# Side-chain swaps in an antibody Fv against ThiS

The target was the sulfur carrier protein ThiS from Myxococcia.

Target sequence: MAITLNGLPHSLARGTSVAQLLVELQTPDFGAAVELNCTVVRKKDHAATELVAGDVVEIVHFVGGG

Starting Fv, with heavy (HC) and light (LC) chains each numbered sequentially: VH: EVQLVESGGGLVQPGGSLRLSCAASGFNIRYFAMHWVRQAPGKGLEWVAAIIAKMGSTYYADSVKGRFTISADTSKNTAYLQMNSLRAEDTAVYYCSREGFSPSSIVWGQGTLVTVSS VL: DIQMTQSPSSLSASVGDRVTITCRASQDISNYLAWYQQKPGKAPKLLIYSADKLQSGVPSRFSGSRSGTDFTLTISSLQPEDFATYYCQQLKSLPLTFGQGTKVEIK

Folding the sequences together gives this model.
């Protein structure tokens, strides 16, 4: 299935969660903010939030720390 | 291919100004932290400034605050460093870099030389 | 600000030698540490990220380790292409700071 990730097309397996996407990208979950369709997805919801075709995902890495 | 190409370096007199450009391809700079890092001849690496265009956030090293301005034009996919009131100690190769989704995806440009000399 | 104290400043070694370079952070940085290699006239090249993880395409003779705020880069058997300057960088907080560098020279 195809999503938009930071403004570019990105292919995922069907049923991929936000948590699984972060693993795929090697993104530390404590160092990134995730927006799904312009709504923040909190860390506690990453595993339970499944992506679907056409979703717009924006991941912003926080500069300078935690 | 993720790529960063710096330009705009050159020779400038003390007190002068120069604008560096960092043209990005293969990604959208709006979503990534963009950095400038410099290296004086024969010296180590010094972080200079950062911008996160999506959040409108800018950050500066104390040594350049008030003199340098980092900016981004997302329509041109380009970051800039406006350097004013230049001093001899600002002489360095200036690198642009991007923080990626993870530390393993950091990207550096080739650098552009700024020489501040009478 | 977090200071990174890198040692030694330089060392001389022969091909095949085991080389160890250390960085100490002035405060806790967790695993937010990178190691770079730099050759004259080139941009830094990432070797190790997250203190102990090898970057793709980097030879396995390079390794990193962490003990508290002490970080180590090890080259298990030095090769001719490894003569360069090495830097650590903390990525925990701004300002991002680097060690002063370690020049590895041929003996």
């Amino acid at each position: 299935m195809a999503i938009t990730l930071n403004g570019l097309p990105h292919s995922l397996a069907r049923g991929t969660s936000v948590a699984q996407l972060l693993v795929e990208l090697q993104t530390p979950d404590f160092g990134a903010a995730v927006e799904l369709n312009c709504t923040v997805v909190r860390k506690k919801d990453h595993a339970a939030t499944e992506l679907v075709a056409g979703d717009v995902v924006e991941i912003v890495h926080f500069v300078g720390g935690g | 291919e993720v790529q960063l190409v710096e330009s705009g370096g050159g020779l400038v007199q003390p007190g002068g100004s120069l604008r560096l450009s960092c043209a990005a391809s293969g990604f959208n700079i709006r979503y990534f932290a963009m950095h400038w890092v410099r290296q004086a001849p024969g010296k180590g690496l010094e972080w200079v400034a950062a911008i996160i265009a999506k959040m409108g956030s800018t950050y500066y090293a104390d040594s350049v605050k008030g003199r340098f301005t980092i900016s981004a034009d997302t329509s041109k996919n380009t970051a800039y460093l406006q350097m004013n009131s230049l001093r001899a100690e600002d002489t360095a190769v200036y690198y642009c870099s991007r923080e990626g989704f993870s530390p393993s995806s950091i990207v550096w440009g080739q650098g552009t030389l700024v020489t501040v000399s009478s | 600000d977090i200071q990174m104290t890198q040692s030694p400043s330089s060392l001389s070694a022969s091909v095949g030698d085991r080389v160890t370079i250390t960085c100490r952070a002035s405060q806790d940085i967790s695993n937010y540490l990178a190691w770079y290699q730099q050759k004259p006239g080139k941009a830094p090249k990432l070797l190790i990220y997250s203190a102990d993880k090898l970057q793709s395409g980097v030879p396995s003779r390079f390794s990193g380790s962490r003990s508290g705020t002490d970080f180590t880069l090890t080259i298990s058997s030095l090769q001719p292409e490894d003569f360069a300057t090495y830097y650590c960088q903390q990525l925990k907080s701004l300002p991002l700071t680097f060690g002063q560098g370690t020049k590895v020279e041929i003996k």

All structures and binding effects described here were predicted by computer, and none was measured in a laboratory.

## Step 1: HC E99Q and F101P

These two CDR-H3 swaps, which removed a negative charge and an aromatic ring, were predicted to be tolerated, with no real gain or loss. Neither the starting Fv nor the variant could be placed reliably on ThiS, so there were no contacts to compare. The starting Fv remained the parent sequence.

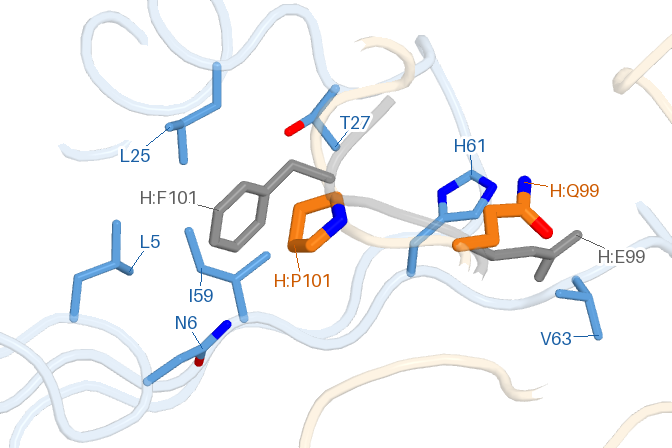
HC E99Q and F101P with target Leu5, Asn6, Leu25, Thr27, Ile59, His61 and Val63; close-ups show old side chains in gray, new ones in orange and target residues in blue. Only one of the repeated predictions is pictured each time, with dashes for its possible hydrogen bonds; a bond that most other predictions lack is treated as absent in the text.

## Step 2: HC A50W and K54H

Together, these CDR-H2 swaps were predicted to be damaging. One added considerable bulk and the other replaced a positive charge with a mostly neutral ring. With the binding mode still uncertain, neither could be singled out, and both were dropped.

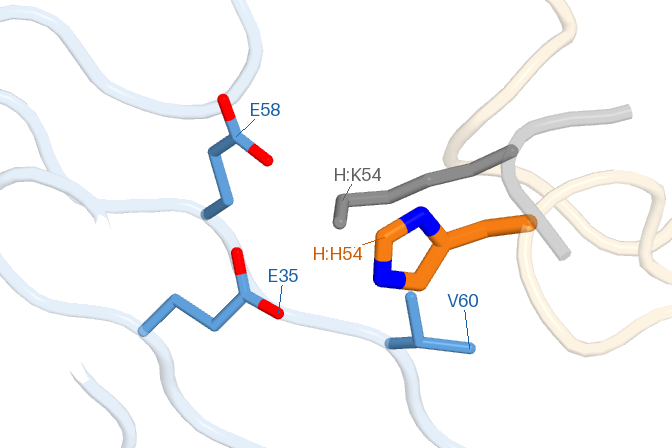
HC K54H with target Glu35, Glu58 and Val60.

## Step 3: HC G26A and S102W

Adding a methyl group in CDR-H1 and a large indole in CDR-H3 had a roughly neutral predicted effect. The Fv still found no dependable position on the target, and the parent sequence was unchanged.

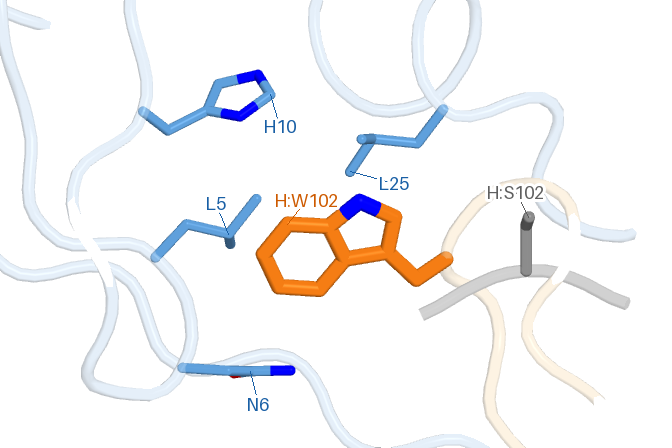
HC S102W, with the two designs superimposed, and target Leu5, Asn6, His10 and Leu25.

## Step 4: HC S102E and LC Y32F

The modelled interface deteriorated when CDR-H3 gained a carboxylate and CDR-L1 lost a hydroxyl. No trustworthy contacts were available to explain why, and the pair was discarded.

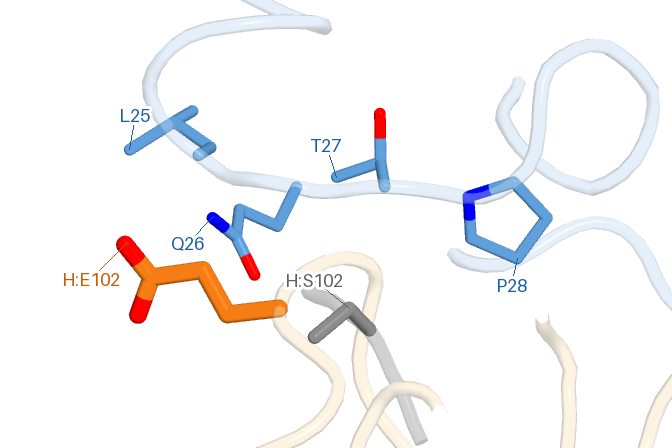
HC S102E with target Leu25, Gln26, Thr27 and Pro28.

## Step 5: HC Y31R and F32H

These neighbouring CDR-H1 swaps were predicted to destabilize the complex. Both made the loop more polar, but the placement remained unresolved and their effects could not be separated. Neither was kept.

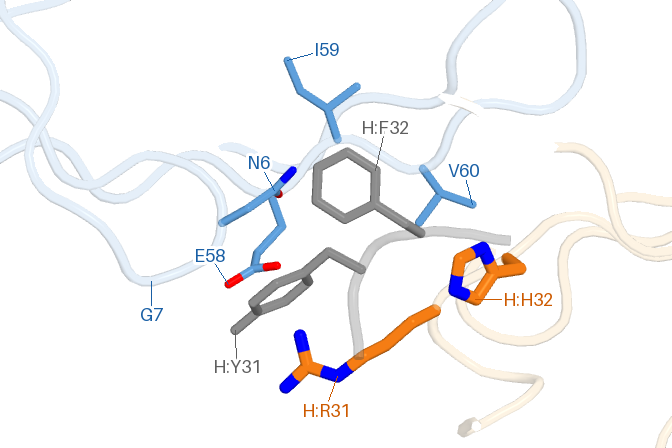
HC Y31R and F32H with target Asn6, Gly7, Glu58, Ile59 and Val60.

## Step 6: HC F27L and Y31K

Exchanging two CDR-H1 aromatics for leucine and lysine was predicted to be damaging. As in step 5, HC position 31 became positively charged, though the accompanying swap and the lack of a reliable binding mode left the cause open. The parent sequence stayed as it was.

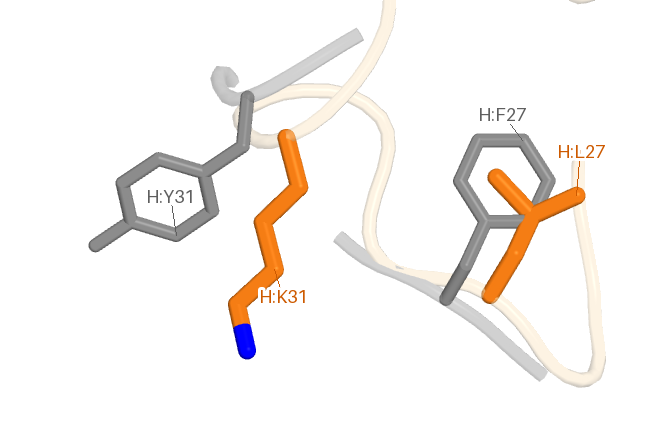
HC F27L and Y31K, with the two designs superimposed and no target residue near enough to draw.

## Step 7: HC Y31F

The modelled interface improved greatly with this single CDR-H1 swap. The Fv now adopted a well-defined position, with HC Phe31 resting against target Asn6 and Glu58.

Phenylalanine is tyrosine without its hydroxyl, and burying a hydroxyl is costly unless it finds a hydrogen-bond partner. The site may therefore have suited a plain nonpolar ring, a reading compatible with the arginine and lysine variants. This design became the parent sequence.

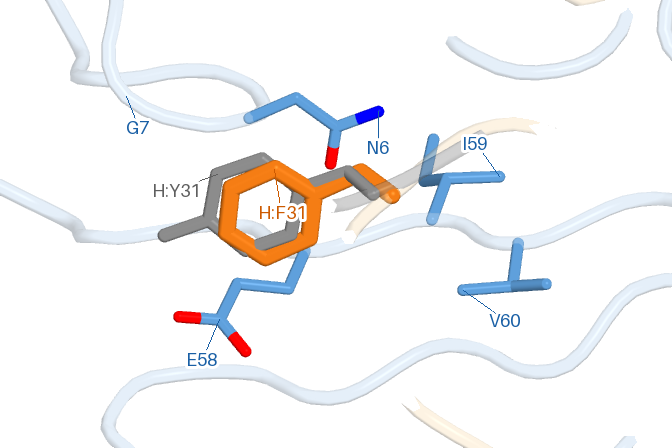
HC Y31F with target Asn6, Gly7, Glu58, Ile59 and Val60.

## Step 8: HC F32Q

This CDR-H1 swap was predicted to destabilize the complex severely. HC Phe32 had lain against target Asn6, whereas glutamine made no lasting contact with ThiS. HC Phe101 also lost its contact with target Ile59, suggesting that the ring at position 32 had helped support the surrounding interface. Phenylalanine was retained.

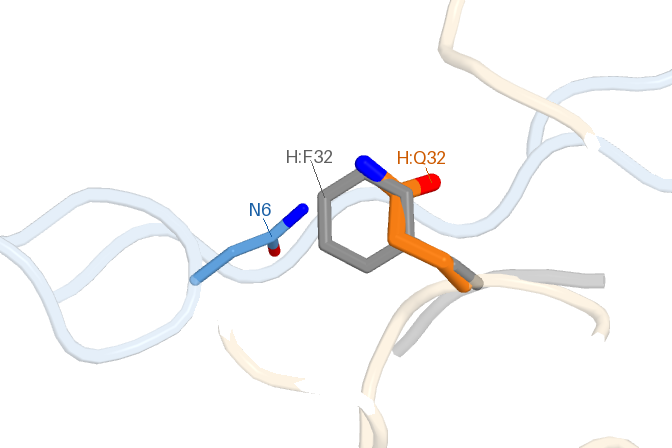
HC F32Q with target Asn6.

## Step 9: HC E99L

Leucine at this CDR-H3 position was predicted to be highly damaging. HC Glu99 had contacted target Phe62 and Val63 and hydrogen-bonded to the Val63 backbone, but the variant could no longer be placed reliably. A branched hydrocarbon may have fitted poorly beside exposed backbone groups, where a polar side chain could sit comfortably. The swap was rejected.

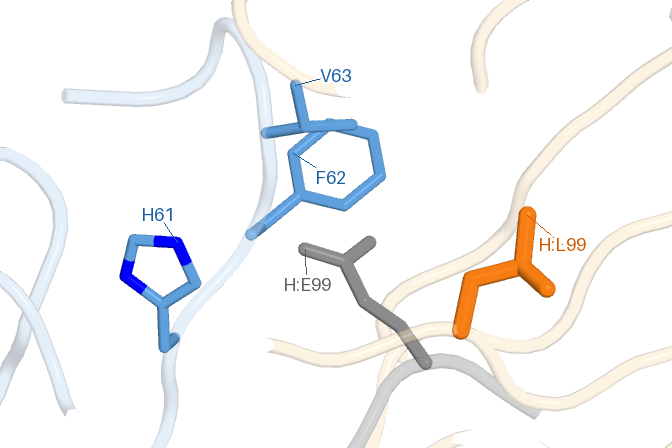
HC E99L, with the two designs superimposed, and target His61, Phe62 and Val63.

## Step 10: HC F32K

The modelled interface deteriorated sharply with lysine at this CDR-H1 position. Where HC Phe32 had met target Asn6 in a defined complex, the whole binding mode became uncertain. Taken with the glutamine result and the paired histidine swap, this suggested a preference for a hydrophobic ring over polar or charged groups. The parent sequence kept Phe32.

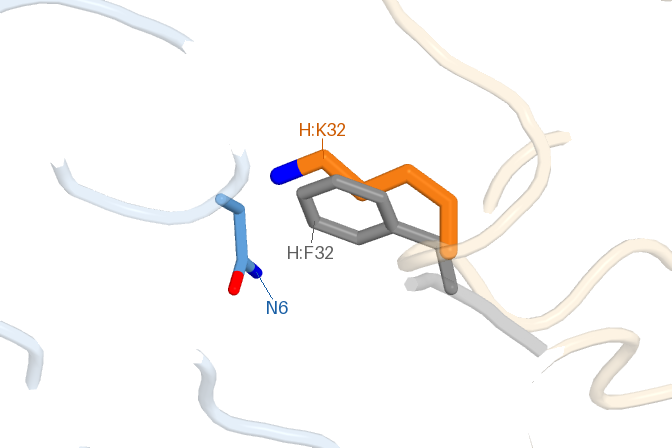
HC F32K, with the two designs superimposed, and target Asn6.

## Step 11: HC S102N

This CDR-H3 swap was predicted to be advantageous. HC Ser102 had simply rested against target Gln26, while asparagine kept that contact and added a hydrogen bond to the Gln26 backbone. Its neutral amide probably had the reach that serine's hydroxyl lacked.

Elsewhere, LC Tyr49 gained a hydrogen bond to target Gln26 and LC Leu94 met target Gly64. HC Glu99 lost its bond to the target's Val63 backbone, so that bond alone was unlikely to explain step 9. Asn102 joined Phe31 in the parent sequence.

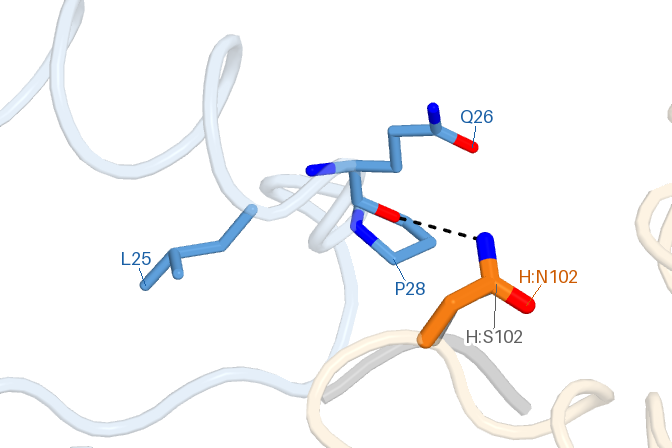
HC S102N with target Leu25, Gln26 and Pro28.

## Step 12: HC M55D

Aspartate at this CDR-H2 position was predicted to destabilize the complex strongly. HC Met55 had leaned on target Phe62, and without it the Fv had no dependable placement. A short, charged side chain was probably a poor partner for that hydrophobic ring. The swap was not carried forward.

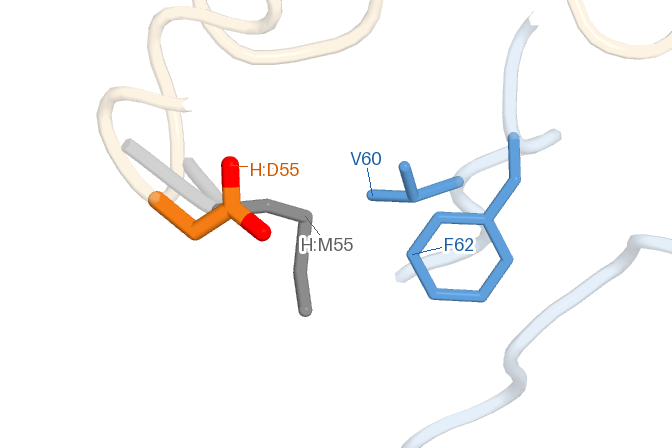
HC M55D, with the two designs superimposed, and target Val60 and Phe62.

## Step 13: HC F101Y

An added hydroxyl on this CDR-H3 ring was predicted to be tolerated, leaving the design about level. Like phenylalanine, HC Tyr101 nestled against target Leu5, Asn6 and Leu25 and hydrogen-bonded through its backbone to Thr27. LC Leu94 lost touch with target Gly64. The hydroxyl offered no evident benefit, and the parent sequence kept Phe101.

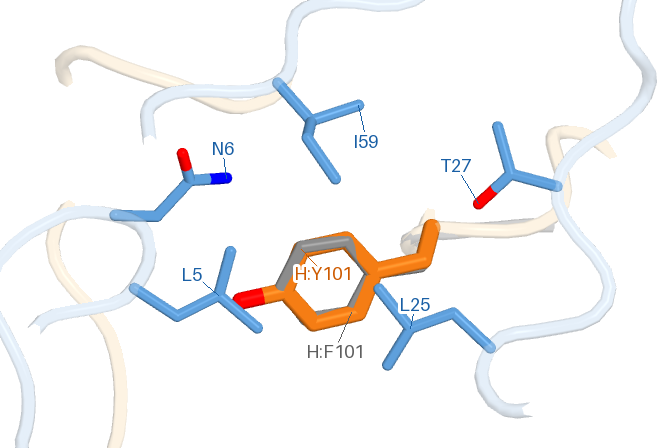
HC F101Y with target Leu5, Asn6, Leu25, Thr27 and Ile59.

## Step 14: HC P103L and LC K92R

With these swaps in CDR-H3 and CDR-L3, the modelled interface deteriorated. HC Pro103 had sat against target Pro28 and His61, but leucine held no consistent contact, and HC Asn102 lost its bond to the target's Gln26 backbone.

There were gains too. LC Arg92 lay against target Phe30, which lysine had only grazed. HC Ala33 and Glu99 picked up contacts with target Phe62, and Glu99 regained its bond to the Val63 backbone. Proline's rigidity may have mattered more by holding CDR-H3 in shape, although neither swap was tested alone. Both were dropped.

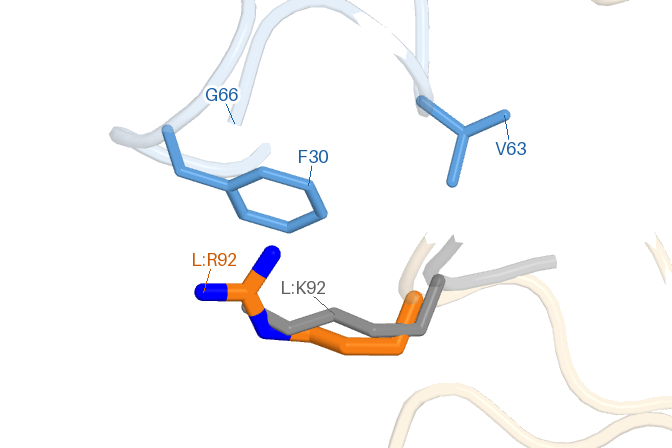
LC K92R with target Phe30, Val63 and Gly66.

## Step 15: HC M55L and LC Y32I

This pair, in CDR-H2 and CDR-L1, was predicted to stabilize the complex. HC Leu55 kept methionine's contact with target Phe62 and also reached Val60. LC Tyr32 had touched target Pro28, whereas isoleucine met Phe30 instead. HC Ala50 and Tyr59 closed onto target Val63, while LC Leu94 left Gly64.

Branched aliphatic side chains plausibly fitted these hydrophobic patches well, but the benefit could not be assigned to either swap. Both were kept.

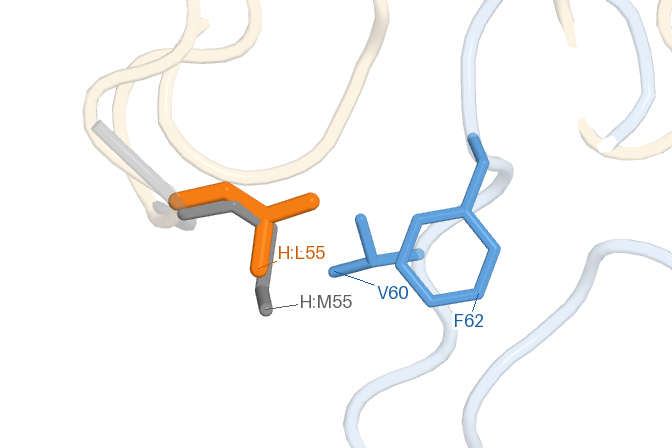
HC M55L with target Val60 and Phe62.

## The resulting design

The step 15 variant was the best overall, carrying HC Y31F, M55L and S102N plus LC Y32I. Its interface was modelled with confidence and was predicted to be far better than that of the starting Fv.

Final Fv: VH: EVQLVESGGGLVQPGGSLRLSCAASGFNIRFFAMHWVRQAPGKGLEWVAAIIAKLGSTYYADSVKGRFTISADTSKNTAYLQMNSLRAEDTAVYYCSREGFNPSSIVWGQGTLVTVSS VL: DIQMTQSPSSLSASVGDRVTITCRASQDISNILAWYQQKPGKAPKLLIYSADKLQSGVPSRFSGSRSGTDFTLTISSLQPEDFATYYCQQLKSLPLTFGQGTKVEIK

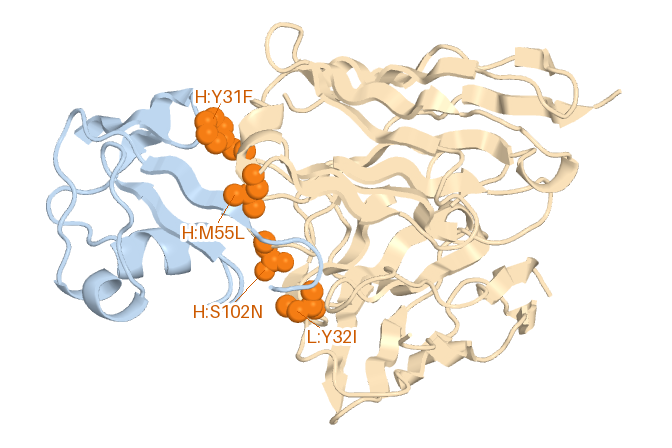
The whole final complex, with the target in pale blue, the binder in pale orange and side chains that differ from the start as orange spheres.

## What the predictions favored against ThiS

The predictions favored nonpolar rings around target Asn6, supplied by HC Phe31, Phe32 and Phe101. The last also covered target Leu5, Leu25 and Ile59, made backbone hydrogen bonds with Thr27 and His61, and could be replaced by tyrosine.

Target Val60, Phe62 and Val63 suited hydrophobic partners. HC Ile52 and Leu55 covered this stretch, with HC His35, Ala50, Tyr59 and LC Leu94 also surrounding Val63. Nearby, HC Pro103 met target Pro28 and His61, and LC Ile32 met Phe30.

Polar groups were favored where they had partners. HC Asn102 and LC Tyr49 hydrogen-bonded to target Gln26, HC Lys54 formed salt bridges with target Glu35 and Glu58, and the LC Lys92 backbone bonded to that of target Gly65.

The clearest things to avoid were tyrosine at HC 31, glutamine or lysine at HC 32, aspartate at HC 55 and leucine at HC 99. On the weaker evidence of paired swaps, the predictions also argued against a positive charge at HC 31 and against giving up HC Lys54 or Pro103.